The target, a DUF3710 domain-containing protein from Streptomycetaceae: MEVRLEVADNQAVAATFVQDGSQIQLQAFASTVANLWDDVRREIKEGLLRWASREAVEEIGSLGPELIVPRAGDGEALSFVGSDGPGWFLRGVFSGLAVTPGPARDKFENVFRSTIVVRGDRVLPERAPLVLRLPLDAQIRRR

The starting binder, a 113-residue nanobody: EVQLVESGGGVVQPGGSLRLSCVASRIEIFIHNMAWYRQTPGNQRDWLATINFIGYLLYADSVKGRFTVSRDNAKNTVYLQMNSLRPEDTALYYCRDLDRSYWGQGTLVTVSS

Folding the sequences together gives this model.
């Protein structure tokens, strides 16, 4: 499994894990509320309908509440998951075969569960990006 | 495949303004992290600004206060408003989808007296 880091201001602010044409992208954000994933999930669902005429389906998956976006026109299928922690929110976005249950999905779910959000005690604006600590067995590719 | 098309570049005098546009296809920009970069000949591309999918804005110190990144989700378009332009802002400007690590082809901005 390979990792692509997205860097802003010399800090990694997103990580994409890639295998066999499937991927999960991980991003973490500062949060002052206990349930930011609920708000973000609603915003994504409403925005897809409003601006892209794409409907999304809410389901409860192995990682909790999940937003599944079927393929439509040029838009690829996606699945969104999230996890709230003390002062932070972690988003995962699956694409490819990992959108649906199966062996490909299971590998990327383990990546999500194994990801450590580096929050610290700094005062940060709501939704400011946070640094991630990645699983040690991931192979890193910079782009 | 993601496609990004930048436009709005041109020639402007120092102190002038330009607005760059980046029209995206095959992605919905409001759920992607979108960024602007620029490149001068012989140098690497320099990061300028990011609008992340959650709406948070980030700016490089060199452009903070002069440049503003924004988006129009209905038009699937990211903008870079550039004010108080200086000769050192002369460069090829790129839009980037950070989630897919995909670049547009660039739009040229020339600031000269």
């Amino acid at each position: 499994m390979e990792v692509r880091l997205e860097v802003a201001d010399n800090q990694a602010v997103a990580a994409t894990f890639v295998q066999d044409g499937s991927q999960i992208q991980l991003q973490a954000f500062a949060s002052t509320v206990a349930n930011l994933w609920d708000d973000v999930r609603r915003e994504i669902k409403e925005g897809l309908l409003r601006w892209a005429s794409r409907e999304a389906v809410e389901e409860i998956g192995s990682l909790g509440p999940e937003l599944i976006v079927p393929r439509a026109g040029d838009g690829e299928a996606l699945s969104f998951v999230g996890s709230d922690g003390p002062g932070w929110f972690l988003r995962g976005v699956f694409s490819g075969l990992a959108v649906t249950p199966g062996p490909a999905r299971d590998k990327f779910e383990n990546v999500f569960r194994s990801t450590i959000v580096v929050r610290g005690d700094r005062v940060l604006p709501e939704r400011a990006p946070l640094v991630l600590r990645l699983p040690l067995d991931a192979q890193i590719r910079r782009r | 495949e993601v496609q990004l098309v930048e436009s709005g570049g041109g020639v402007v005098q120092p102190g002038g303004s330009l607005r760059l546009s980046c029209v995206a296809s095959r992605i919905e920009i409001f759920i992607h992290n979108m960024a602007w970069y620029r490149q001068t000949p012989g140098n690497q591309r320099d990061w300028l600004a990011t609008i992340n999918f959650i709406g948070y804005l980030l700016y490089a110190d060199s452009v903070k206060g002069r440049f503003t990144v924004s988006r129009d989700n209905a038009k699937n378009t990211v903008y870079l408003q550039m004010n108080s332009l200086r000769p050192e802002d002369t460069a090829l400007y790129y839009c980037r989808d950070l989630d897919r690590s995909y670049w547009g082809q660039g739009t040229l901005v020339t600031v000269s007296s």

The site combined a helical surface, including target Val40, Ile44, Leu48 and Trp51, with strands carrying Glu6, Gln27, Phe29, Phe80 and Arg91, and a loop from Pro125 to Pro129. Numbering is sequential along each chain and follows no antibody scheme. All structures and effects here came from comparing computer predictions, and none was measured.

Round one put glycine in place of Leu98 in the binder's CDR3, and predicted affinity was higher. Neither residue did more than graze target Glu6 and Gln25, but binder Arg100 gained a hydrogen bond to target Gln23. Glycine's flexibility may have let the loop settle differently. This design became the current lead.

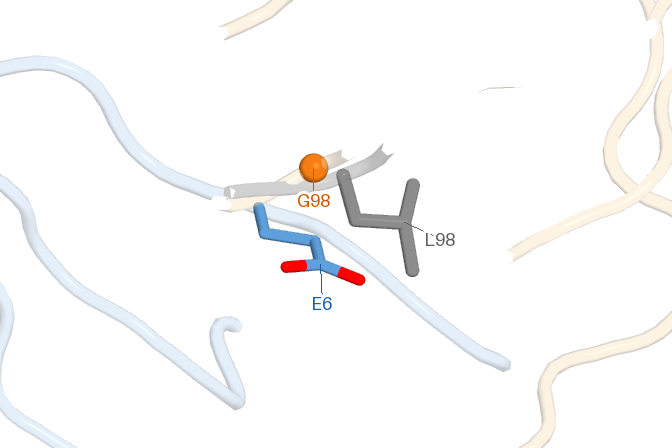
Glycine in place of Leu98 near target Glu6, with the old side chain gray, the new orange and target residues blue. Throughout, dashed lines are the polar contacts of just the one model drawn; a bond that most other predictions lack is treated as absent in the text.

Round two tried arginine in place of Asn33 in CDR1 and leucine in place of Arg100, giving a poorer predicted binder. Asn33 had hydrogen-bonded to target Glu6 and Gln27, whereas arginine formed a salt bridge with Glu6 and lost Gln27. Leucine could not keep Arg100's hydrogen bonds to target Gln23 and Ser95 or its salt bridge with Glu76. Either mutation could have been responsible, and neither was kept.

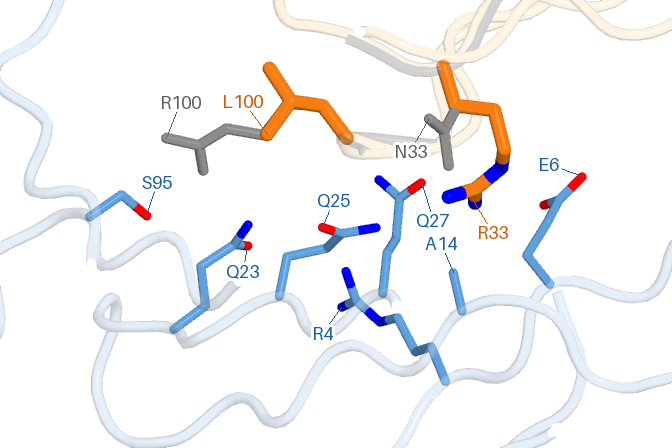
Arginine at 33 and leucine at 100, with target Glu6, Gln23, Gln27 and Ser95.

In round three, serine in place of Ile31 in CDR1 was computed to be strongly unfavorable. Isoleucine had rested against target Ile44 and Phe80, with a backbone hydrogen bond to Arg91. With serine, the model found no reliable placement for the binder. A small polar side chain probably left that hydrophobic patch uncovered.

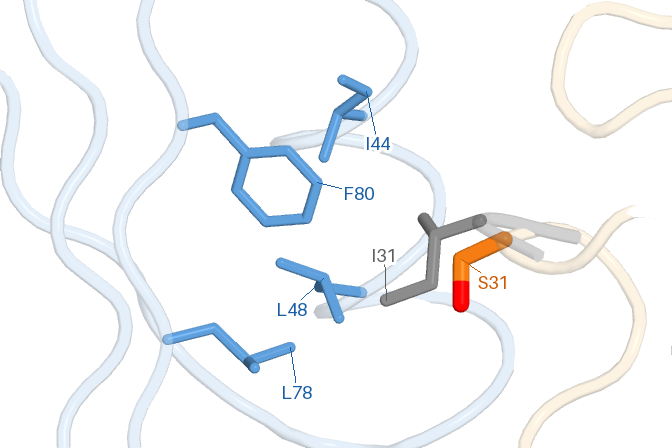
Serine in place of Ile31, with target Ile44, Leu48 and Phe80.

Round four introduced tyrosine in place of Asn52 in CDR2 and arginine in place of Ser101 in CDR3, and the pair was superior by the score. Asparagine had only brushed the target, while the larger ring lay against Gln27, Phe29 and Pro129. Arg101 met target Arg4, an awkward pairing of like charges. Binder Ile31 also lost its backbone hydrogen bond, and Leu58 its contact with target Pro129. The tyrosine seemed the likelier source of the gain, though it was not tested alone. Both mutations entered the current lead.

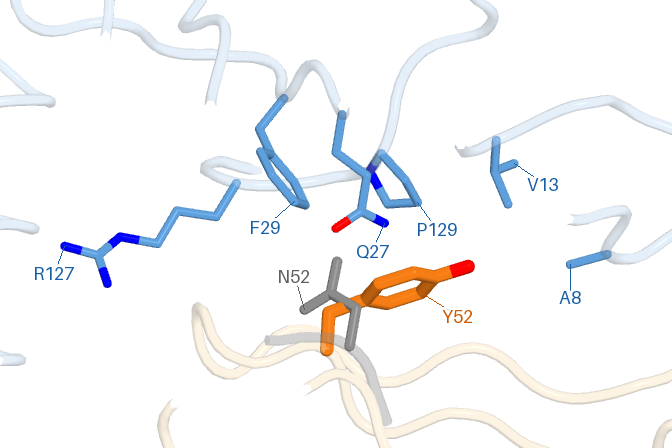
Tyrosine in place of Asn52, with target Gln27, Phe29 and Pro129.

With lysine in place of Glu28 in CDR1 and leucine in place of Ile54 in CDR2, round five had lower predicted affinity. Lysine gave up the salt bridge to target Arg54 and the contact with Leu48, keeping only Ala52. Leucine retained target Phe29, Val40 and Arg127 but lost Phe89 and the backbone hydrogen bond to Arg127. This round could not separate the two effects, and the current lead stood.

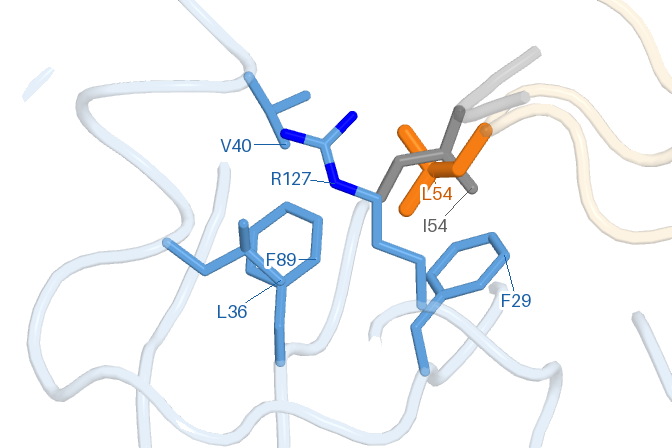
Leucine in place of Ile54, with target Phe29, Val40, Phe89 and Arg127.

Round six placed leucine at Ile31 and phenylalanine at His32, both in CDR1, and the design was more likely to bind, by the model. Leucine covered target Ile44 and Phe80 as isoleucine had, and the backbone hydrogen bond to Arg91 returned. Phe32 only skimmed target Gln25, Leu78 and Arg91. Nearby, binder Asn33 regained its hydrogen bond to target Glu6, although Asp99 lost a salt bridge with Arg91. The loop may have seated better, but neither mutation could be credited alone. Both were carried forward.

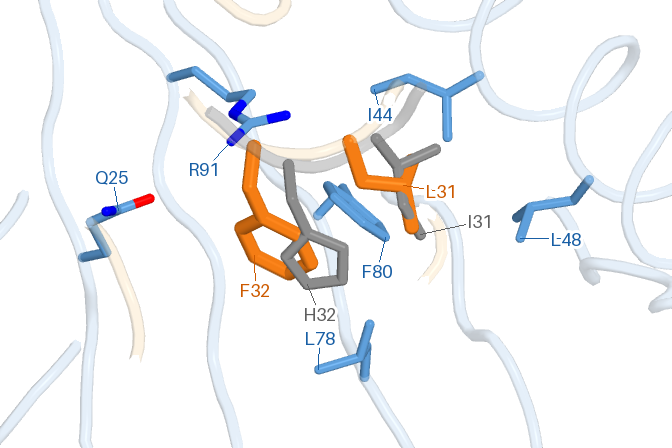
Leucine at 31 and phenylalanine at 32, with target Ile44, Leu78, Phe80 and Arg91.

Round seven applied lysine in place of Glu28 and leucine in place of Ile54 to this new lead, and the result was inferior by the score. Once more the salt bridge to target Arg54 disappeared, as did binder position 54's contact with Phe89 and backbone hydrogen bond to Arg127. The pair was dropped.

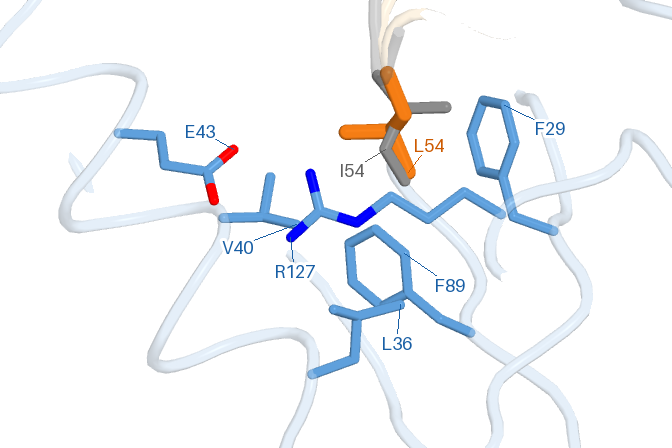
Leucine in place of Ile54, with target Phe29, Leu36, Phe89 and Arg127.

Asparagine in place of Met34, in round eight, left predicted affinity about the same. Neither side chain at this CDR1 position made lasting contact with the target, and the mutation was not kept.

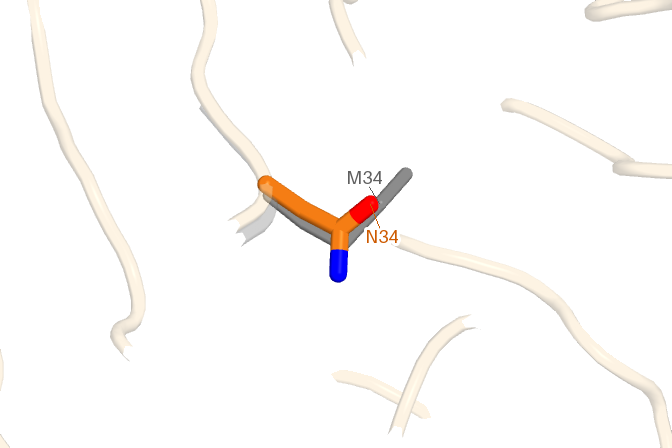
Asparagine in place of Met34, with no target residue close enough to draw.

Round nine combined leucine in place of Ile54 with glycine in place of Arg100, and was computed to be roughly neutral. Leucine again lost target Phe89 and the backbone hydrogen bond. Arg100 no longer had a steady partner in the current lead, so glycine had little to take away. The lead was unchanged.

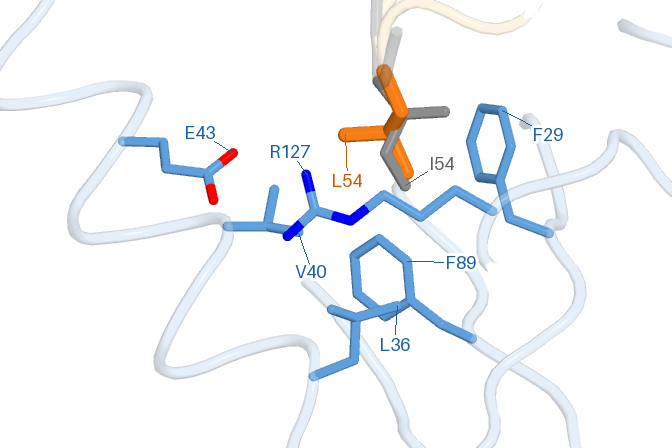
Leucine in place of Ile54, with target Phe29, Val40, Glu43 and Arg127.

Round ten tested leucine in place of Ile54 alone, and it was about level by the score. The same contacts were lost, while binder Phe53 traded target Gln27 for Val40 and Ile44, perhaps in compensation. Ile54 stayed. The comparison pointed to Lys28 as the main liability in round seven, plausibly because a positive side chain had replaced the acidic partner of target Arg54.

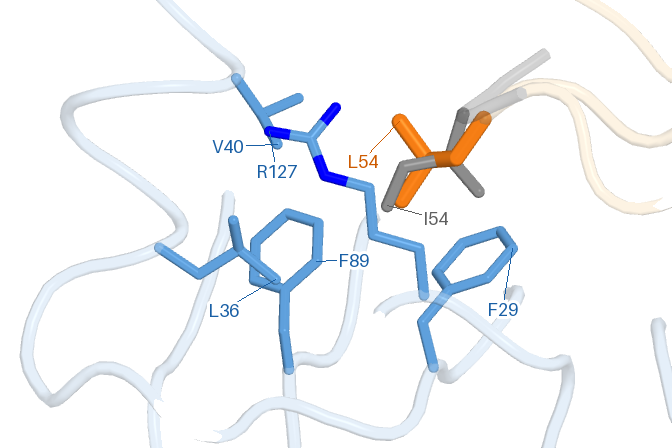
Leucine in place of Ile54, with target Phe29, Leu36, Val40 and Phe89.

In round eleven, serine in place of Asn33 gave a comparable predicted binder. Serine kept the hydrogen bond to target Gln27 but let go of Glu6, which bonded to binder Tyr37 instead. A small, neutral polar residue apparently sufficed, though the current lead retained asparagine.

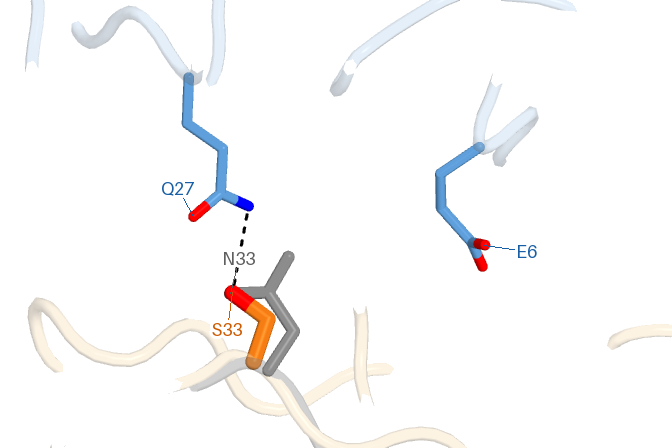
Serine in place of Asn33, with target Glu6 and Gln27.

Round twelve put arginine in place of Asp99 in CDR3, with little change in predicted affinity. Aspartate had been only loosely engaged, whereas arginine lay against target Gln25 and formed a salt bridge with Glu76. The contacts did not explain why this brought no gain, and it was not adopted.

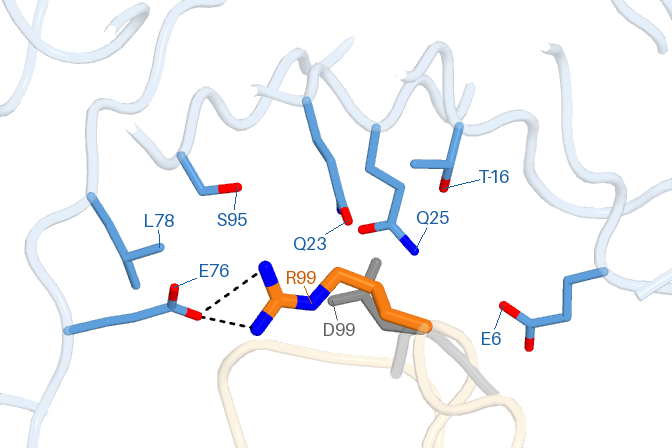
Arginine in place of Asp99, with target Gln25 and Glu76.

Serine in place of Phe32 and lysine in place of Asn33 made round thirteen less likely to bind, by the model. Serine lost the ring's light contacts. Lysine, like arginine earlier, formed a salt bridge with target Glu6 at the expense of the hydrogen bond to Gln27. Binder Trp47 also left target Ala8 and Asp9. Long positive side chains may fit poorly at 33, but neither was tried alone. The current lead held.

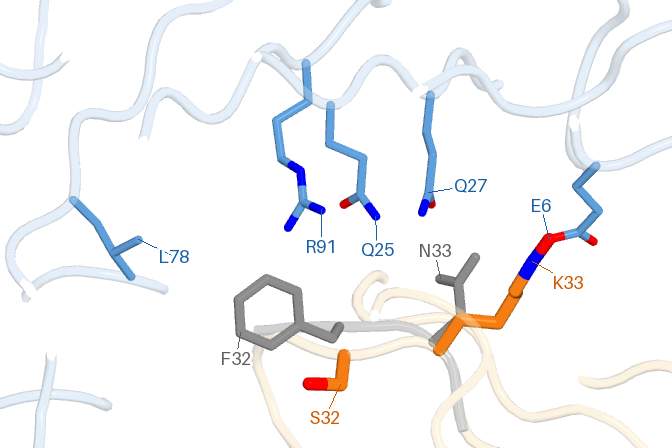
Serine at 32 and lysine at 33, with target Glu6, Gln25, Gln27 and Leu78.

Round fourteen used alanine in place of Tyr52 and isoleucine in place of Phe53, and predicted affinity was much lower. Alanine reached none of tyrosine's partners, target Val13, Phe29 and Pro129. Isoleucine kept target Phe29 and Arg91 but lost Gln27, and binder Ile54 lost target Phe89 and its backbone hydrogen bond. Removing both rings probably hollowed out the packing around Phe29. Both mutations were discarded.

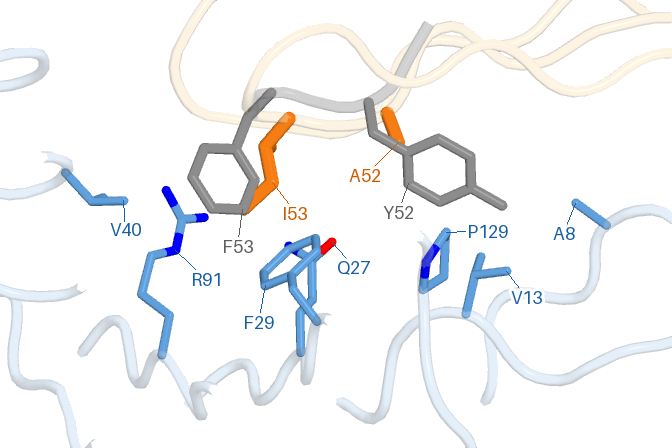
Alanine at 52 and isoleucine at 53, with target Val13, Gln27, Phe29 and Pro129.

Round fifteen tried aspartate in place of Leu31 and phenylalanine in place of Leu58 in CDR2, and was far inferior by the score. No dependable binding pose emerged. Leu58 had merely grazed target Ala8 and Asp9, while Leu31 had covered Ile44 and Phe80. Given the serine result, a charge against that hydrophobic patch was the likelier cause.

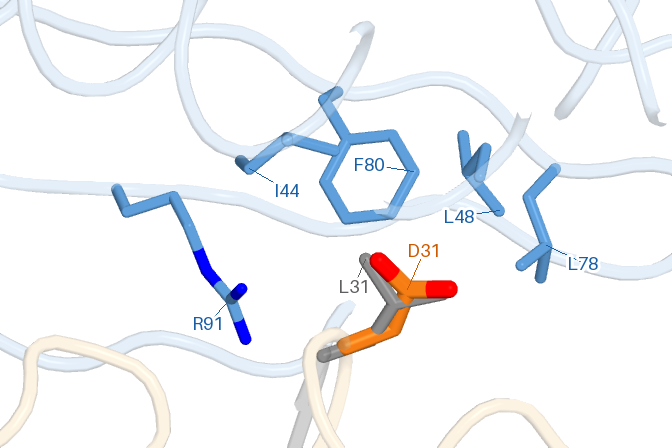
Aspartate in place of Leu31, with target Ile44, Phe80 and Arg91.

The best design overall was therefore that of round six, carrying Leu31, Phe32, Tyr52, Gly98 and Arg101. It was a far better predicted binder than the start, with a confidently modelled interface.

Its sequence: EVQLVESGGGVVQPGGSLRLSCVASRIEIFLFNMAWYRQTPGNQRDWLATIYFIGYLLYADSVKGRFTVSRDNAKNTVYLQMNSLRPEDTALYYCRDGDRRYWGQGTLVTVSS

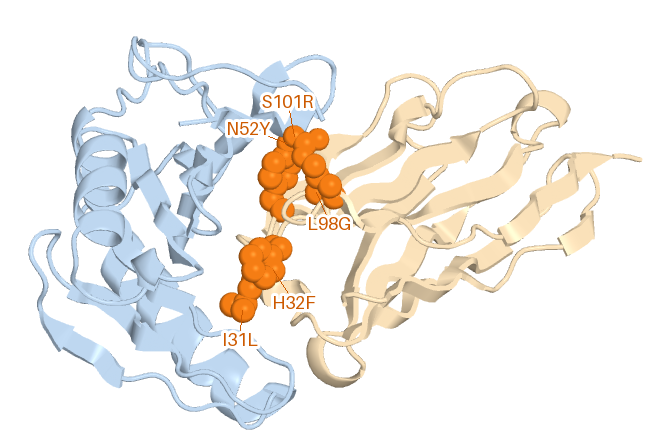
The final complex, with the target pale blue, the binder pale orange and the changed side chains as orange spheres.

Against this target, the predictions favored two hydrophobic clusters supported by polar contacts. In CDR1, position 31 needed an aliphatic side chain such as leucine or isoleucine against target Ile44 and Phe80. Beside it, binder Phe30, never varied, lay along the helix from Ile44 to Trp51. In CDR2, the predictions favored aromatic rings at 52 and 53 and either isoleucine or leucine at 54, gathered around target Phe29, with the untested Tyr56 covering the Pro125 to Pro129 loop.

Around these clusters, they favored glutamate at binder position 28 facing target Arg54, a small neutral hydrogen-bonding residue at 33 facing Gln27, and glycine over leucine at 98. Positions 34, 99 and 100 tolerated the changes tried in the round-six lead. The predictions argued against polar or charged residues at 31, lysine at 28 and removing both CDR2 rings at 52 and 53, and more tentatively against long positive side chains at 33.